The target is a four helix bundle protein from Ignavibacteria.

Target sequence: MRIESFSDIDSWKEARVFIKEIYKLTSHGKIEKDFGFKDQLQRVAVSIMSNIAEGFDSGSKKSFISFLNYAYRSATEVQSLLFIALDIDYISNEQFNTLTEKTNKIKNLIGGFIQYLKKSEYKPKN

Starting binder sequence: NNEEKRQAKIDKLEAKHDKVEDAYEKVNDKVNALESARSAARSSGNSSLASALSSIISVLLRKKFILTDKLRAIVRQIIALR

Structure prediction before any mutation:
């Protein structure tokens, strides 16, 4: 694989778009006033992107996979928080379904990338 | 020698990482169980119980995030030693 920057990684690109949606979502309505939930959702969403980038820069395949696993966990935790948001009427069913589909796409891209790294001769950027 | 000392530090950090992973998995199992209980409460029309379970789940999700931050810190320490 020839990846020159963490910004070339598909899961990072998808996470970037998703985080924009989360910040848009949390800047209005009931969520905006719930600082604790807003902060939790924003931080977990951002950690998807930061873990992918930090993994790329970590200097080894083993470390890269570790950070990618943490990114995968953060995506799952966002899904759990979206269920809470749905249950307390912070988001609609349509918003829940759309955001869940986006997080599933991110998880699939991360999972596929982990499998690729395990099977390939990945060389970290020096 | 210095290489053996460095590897011993890495081995100790990897053991610590395993321990934090075990703690994470225990919290994760509890979240999964509570999410199942919340689903059942919602299906039976007990919205009060479902809401209470969501409050507990939110706290545990925060704990999972903290444990992941500990894992990240341990990996950074391993990277710094190589």
């Amino acid at each position: 694989m020839r990846i020159e920057s963490f910004s070339d990684i598909d899961s990072w690109k998808e996470a970037r778009v998703f985080i924009k949606e989360i910040y848009k979502l949390t800047s209005h309505g009931k969520i905006e006033k719930d600082f604790g939930f807003k902060d939790q959702l924003q931080r977990v969403a951002v950690s998807i992107m930061s873990n992918i980038a930090e993994g790329f820069d970590s200097g080894s395949k083993k470390s890269f996979i570790s950070f990618l696993n943490y990114a995968y966990r953060s995506a799952t935790e966002v899904q759990s928080l979206l269920f809470i948001a749905l249950d307390i009427d912070y988001i609609s069913n349509e918003q829940f379904n759309t955001l869940t589909e986006k997080t599933n796409k991110i998880k699939n891209l991360i999972g596929g990338f982990i499998q690729y790294l395990k099977k390939s001769e990945y060389k970290p950027k020096n | 020698n210095n290489e053996e000392k460095r590897q011993a530090k890495i081995d100790k950090l990897e053991a610590k990482h395993d321990k934090v992973e075990d703690a994470y998995e225990k919290v994760n199992d509890k979240v999964n169980a509570l999410e199942s209980a919340r689903s059942a409460a919602r299906s039976s029309g007990n919205s009060s119980l479902a809401s209470a379970l969501s409050s507990i789940i939110s706290v545990l999700l925060r704990k999972k995030f903290i444990l992941t931050d500990k894992l990240r810190a341990i990996v950074r320490q391993i990277i710094a030693l190589r």

All structures and binding changes here come from computational modelling, and none is measured.

The E21K, K64E, I79L variant is thought to leave the binder far less able to bind the target. It has no reliable modelled placement. Originally, binder Glu21 forms a salt bridge with target Arg73, Lys64 lies against target Glu77, and Ile79 meets target Ser58 and Ser63. Both charge reversals could bring like charges together.

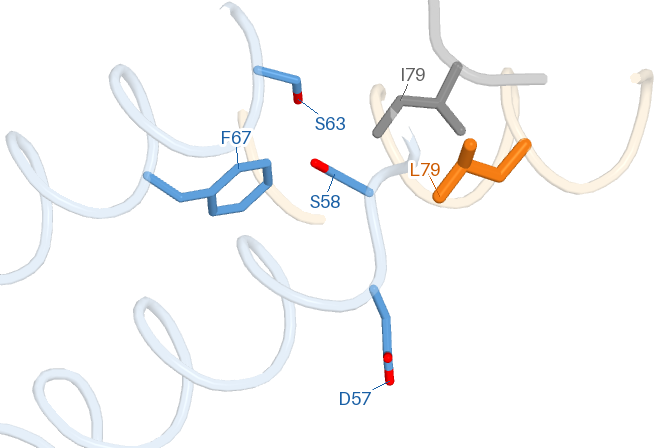
I79L near target Asp57, Ser58, Ser63 and Phe67, with the old side chain gray, the new one orange and target residues blue. These views use one predicted model apiece and draw its polar contacts as dashes; the discussion ignores those that don't recur across predictions.

With E35N, L71M and R82Q, the binder is expected to bind less tightly. Asn35 keeps the hydrogen bond to target Ser80 and Met71 still meets target Tyr70, while Gln82 gives up a marginal contact. Elsewhere, binder Arg72 loses its hold on target Asn51, which may contribute.

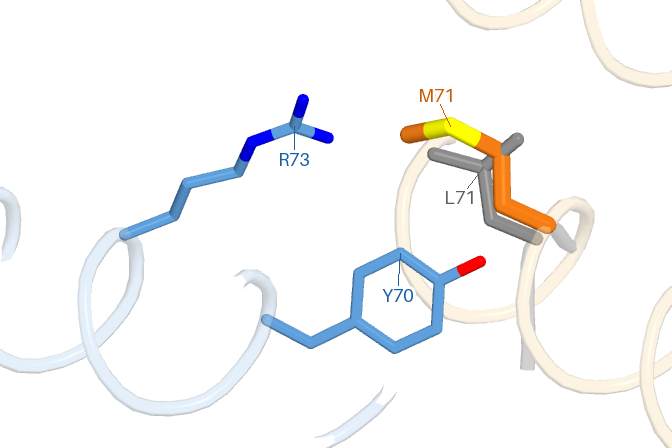
L71M beside target Tyr70 and Arg73.

With Y24E, S58W and I79H introduced, predicted affinity falls sharply. The model cannot place this variant with confidence. Binder Tyr24 normally rests on target Arg73 and hydrogen-bonds to Glu77, which a glutamate might repel. Tryptophan may also crowd the spot where binder Ser58 bonds to target Gln40.

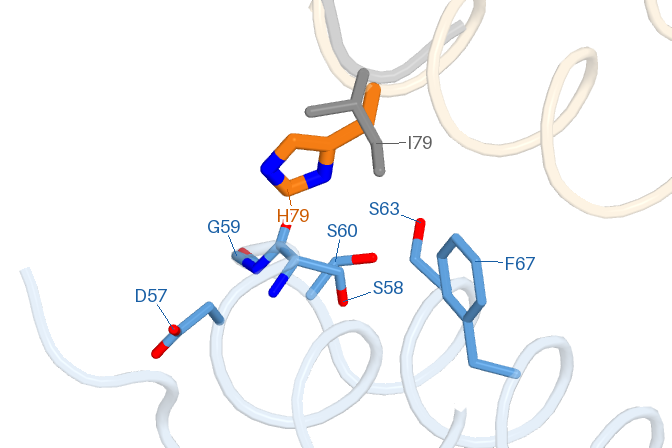
I79H, laid onto the earlier design's pose, near target Ser58, Ser63 and Phe67.

The E35G, T68I, L71I variant is predicted to be much less able to bind. Its placement is uncertain. Glycine removes the side chain that bonds to target Ser80 and tends to destabilize helices, while the isoleucines reshape two contacts with target Tyr70. Their effects cannot be separated.

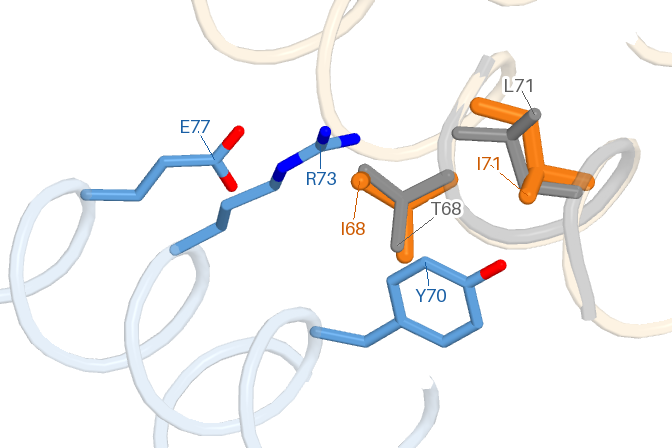
L71I and T68I near target Tyr70, Arg73 and Glu77.

With R72Y, the binder is expected to bind far less tightly. No dependable complex emerges. Arg72, on the binder's second helix, forms a salt bridge with target Glu54, hydrogen-bonds to Asn51 and lies against Phe67 and Tyr70. A rigid, neutral ring probably cannot replace that combination of reach and charge.

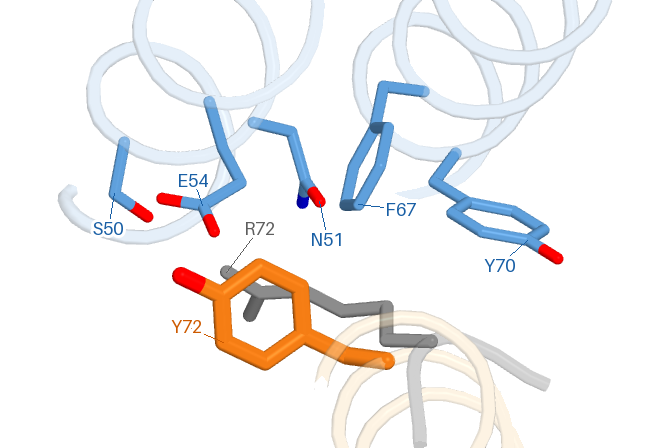
R72Y among target Ser50, Asn51, Glu54, Phe67 and Tyr70.

With K64L introduced, predicted affinity rises. Both side chains at this second-helix position lie against target Glu77, but the lysine makes no salt bridge, so leucine may supply the packing without the cost of burying a charge. Binder Leu61 now also reaches Glu77, while Phe65 loses target Ser47. This becomes the best design so far.

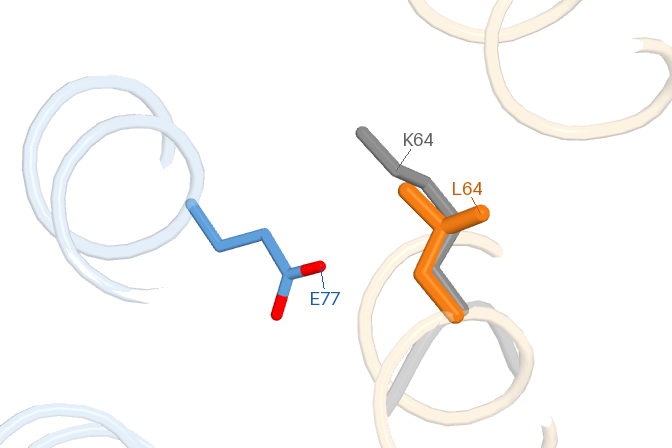
K64L beside target Glu77.

The Y24F, R38L, I79L variant is thought to be far less able to bind than the K64L design. Phe24 stays on target Arg73 but lacks the hydroxyl that bonds to Glu77, and binder Leu64 loses Glu77 too. Leu38 trades a salt bridge with target Asp87 for simple contact, and Leu79 keeps the same partners. The loosening around Glu77 is one plausible cause.

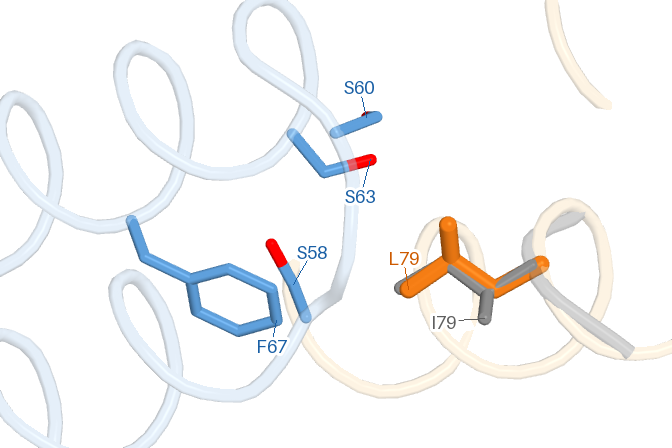
I79L near target Ser58, Ser60, Ser63 and Phe67.

With N32R, R42Y and F65M, the binder is expected to bind about as tightly. Arg32 adds a hydrogen bond to target Ser80, Tyr42 replaces a salt bridge to target Asp87 with a hydrogen bond, and Met65 keeps phenylalanine's partners. These edits are not kept.

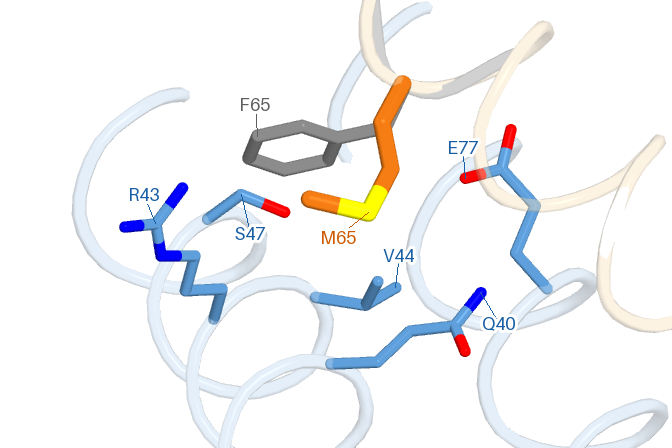
F65M near target Gln40, Arg43, Val44, Ser47 and Glu77.

With F65M alone, predicted affinity holds steady. Methionine covers target Arg43 and Val44 as phenylalanine does, suggesting that this patch needs no aromatic ring. The K64L design remains the best so far.

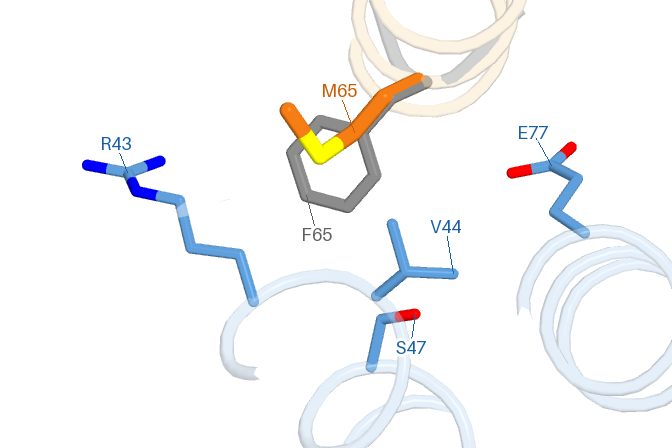
F65M beside target Arg43, Val44, Ser47 and Glu77.

The E14R variant is predicted to leave the binder much less able to bind. Glu14, early in the binder's first helix, pairs with target Lys62, whereas arginine shares lysine's charge and finds no stable partner. Binder Ile57, Leu64 and Val75 also lose contacts, so this salt bridge may help seat the whole binder.

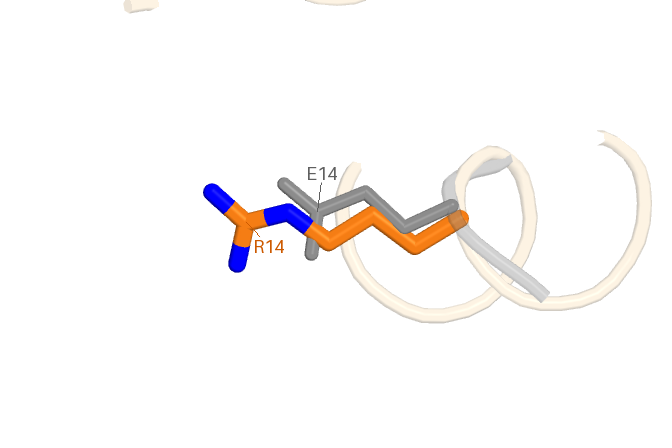
E14R, with the old binder laid onto the new pose and no target residue close enough to draw.

With R42E, L61M and T68M, the binder is expected to bind far less tightly. Glu42 puts a negative charge beside target Asp87 in place of a salt bridge. Met61 retains target Glu77, Ser80 and Leu81, and Met68 extends from target Tyr70 to Arg73 and Ser74. Repulsion or crowding could each be responsible.

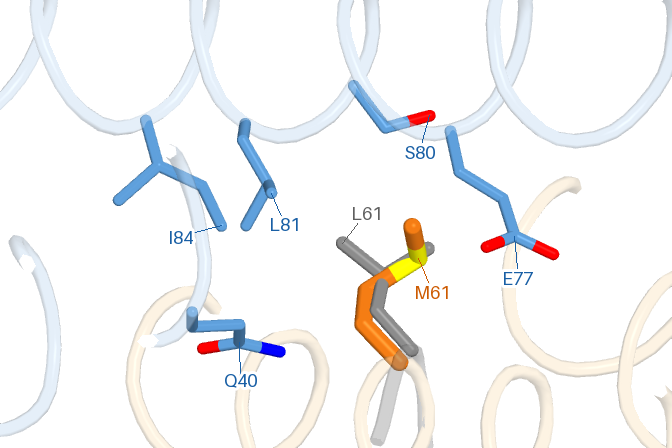
L61M among target Gln40, Glu77, Ser80, Leu81 and Ile84.

With H17Y, L61R and F65M introduced, computed affinity drops steeply. The variant cannot be positioned reliably. F65M is neutral alone, which points toward the other edits. Arg61 would put a charge against target Leu81, and Tyr17 may be too large to preserve histidine's hydrogen bond to target Tyr70.

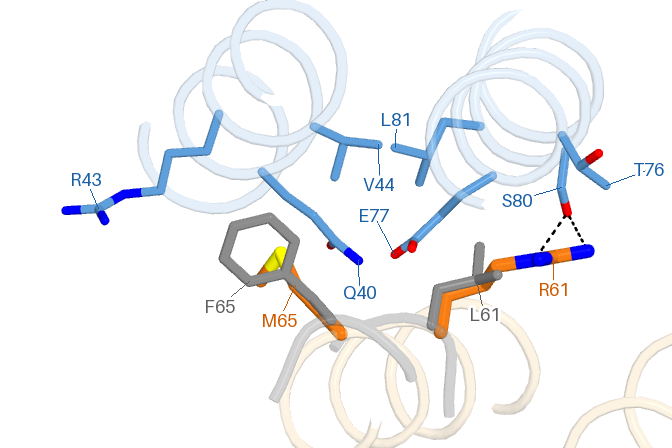
L61R and F65M near target Arg43, Val44, Glu77, Ser80 and Leu81.

The N1S variant is thought to leave the binder about as able to bind. Neither residue at this chain end makes lasting contact with the target, and the edit is dropped.

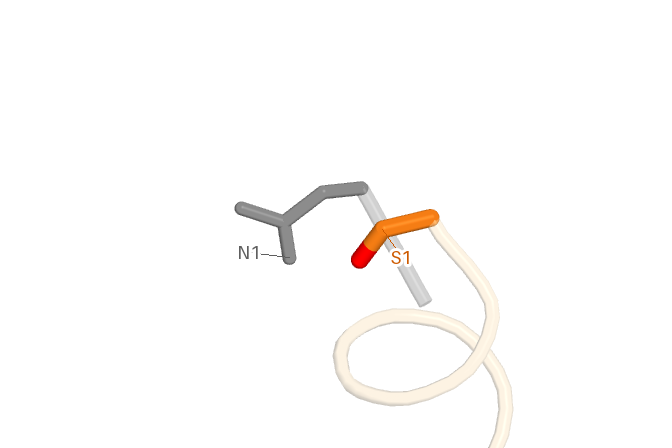
N1S, with no target residue close enough to draw.

With R42S, I56K and F65E, the binder is expected to bind roughly as tightly. Ser42 lets go of target Asp87, and position 56 stays out of contact. Glu65 still touches target Val44, and gains a salt bridge to Arg43 and a hydrogen bond to Gln40. Gains and losses may cancel, and the edits are not kept.

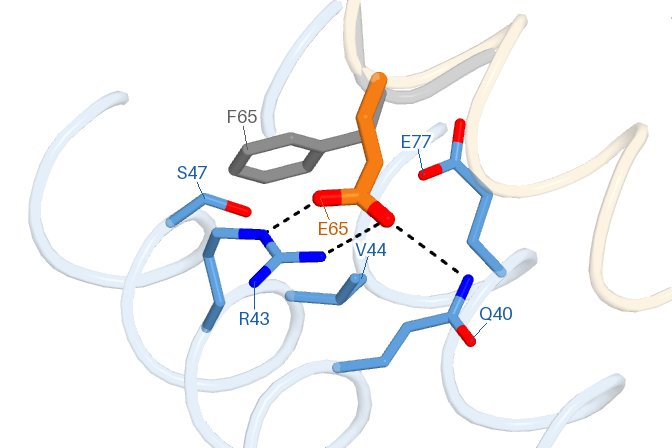
F65E near target Gln40, Arg43, Val44, Ser47 and Glu77.

With E21D, S58I and F65M introduced, predicted affinity rises. Asp21 preserves the salt bridge to target Arg73, and Met65 preserves its packing. Ile58 gives up serine's side-chain hydrogen bond to target Gln40, keeps the backbone one, and reaches target Phe37 and Ile84. This added nonpolar contact is a likely source of the gain, though S58I is not tested alone. All three edits join K64L in the best design so far.

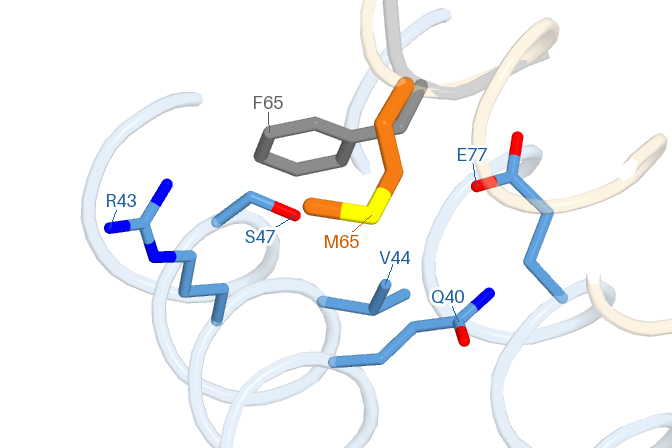
F65M among target Gln40, Arg43, Val44, Ser47 and Glu77.

The R38Y variant is predicted to be about as able to bind as that new best design. Tyrosine, on the binder's first helix, lies against target Asp87 and hydrogen-bonds to it, apparently an even exchange for arginine's salt bridge. Arg38 stays.

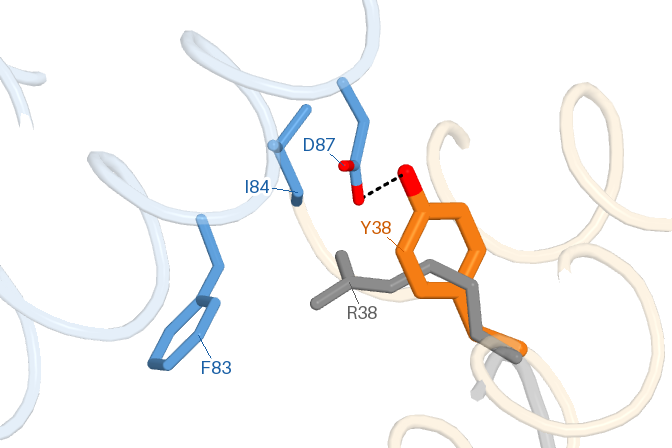
R38Y near target Phe83, Ile84 and Asp87.

With Y24E, R38I and I79Q, the binder is expected to bind much less tightly. Glu24 pairs with target Arg73, but binder Glu25 loses its own bridge there, and the hydrogen bond to target Glu77 gives way to like charges sitting close. Ile38 only grazes target Asp87, and Gln79 trades packing for a hydrogen bond to the backbone of target Ser58. Any of these could contribute.

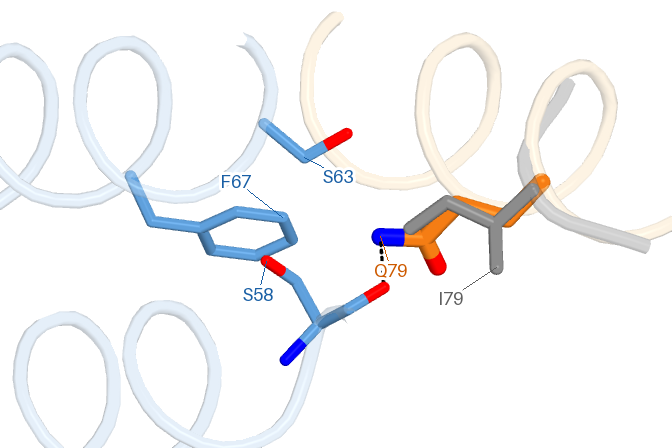
I79Q near target Ser58, Ser63 and Phe67.

With R38E introduced, computed affinity is essentially unchanged. A salt bridge to target Asp87 becomes a pair of like charges, so the contacts alone do not explain the result. Solvent may screen the repulsion, and binder Arg42 still pairs with Asp87. The edit is not kept.

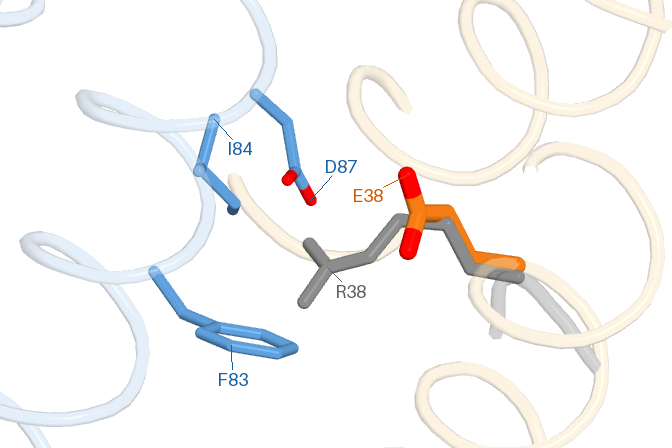
R38E near target Phe83, Ile84 and Asp87.

The Y24H, E25D, L61V variant is thought to leave the binder less able to bind. His24 stays on target Arg73 but misses the hydrogen bond to Glu77, the shorter Asp25 loses its bridge to Arg73, and the smaller Val61 no longer reaches target Ser80. These losses may add up.

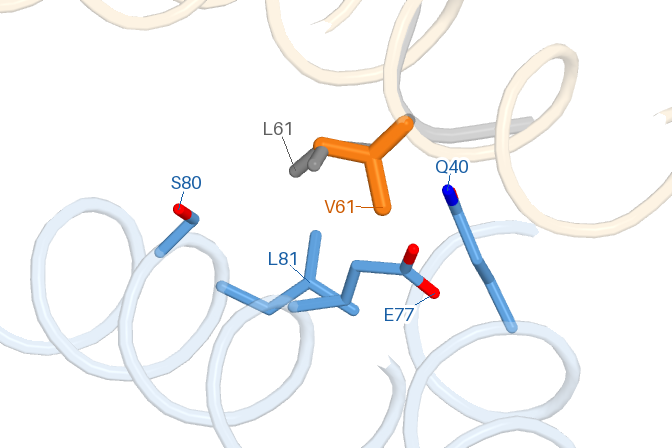
L61V near target Gln40, Glu77, Ser80 and Leu81.

The best design overall carries E21D, S58I, K64L and F65M. It has a confidently modelled interface and is predicted to bind far better than the starting binder.

Final binder sequence: NNEEKRQAKIDKLEAKHDKVDDAYEKVNDKVNALESARSAARSSGNSSLASALSSIIIVLLRKLMILTDKLRAIVRQIIALR

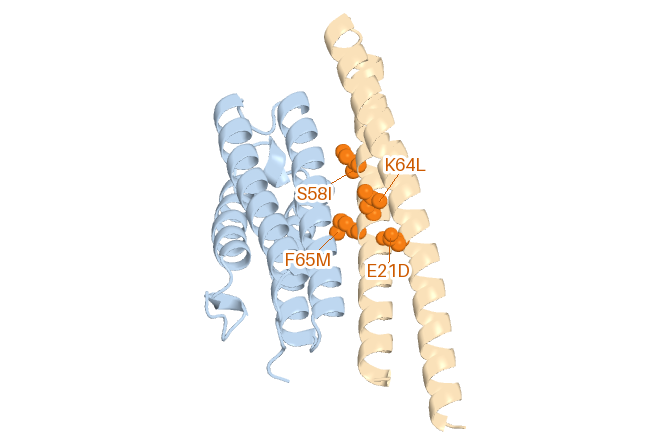
The final complex, with the target pale blue, the binder pale orange and side chains that differ from the start as orange spheres.

Against this target, the predictions favor nonpolar packing along the binder's second helix, supported by well-placed charges. Single edits give the firmest evidence: an acid at binder position 14 for target Lys62, arginine at 72 for target Glu54 and its neighbors, and leucine over lysine at 64 against target Glu77.

Combined edits suggest isoleucine at binder position 58 for target Phe37 and Ile84, leucine at 61 for Leu81, and acids at 21 and 25 for Arg73. They also support binder Tyr24, since every replacement with a modelled pose loses the hydrogen bond to target Glu77, and Ile79 against target Ser58 and Ser63, although neither position is tested alone.

Binder position 65 accepts phenylalanine or methionine, and position 38 tolerates arginine, tyrosine or glutamate. The predictions argue against a positive charge at 14 or a ring in place of Arg72 and, less certainly, against burying a charge at 61 or placing acids at 24 or 64 beside target Glu77.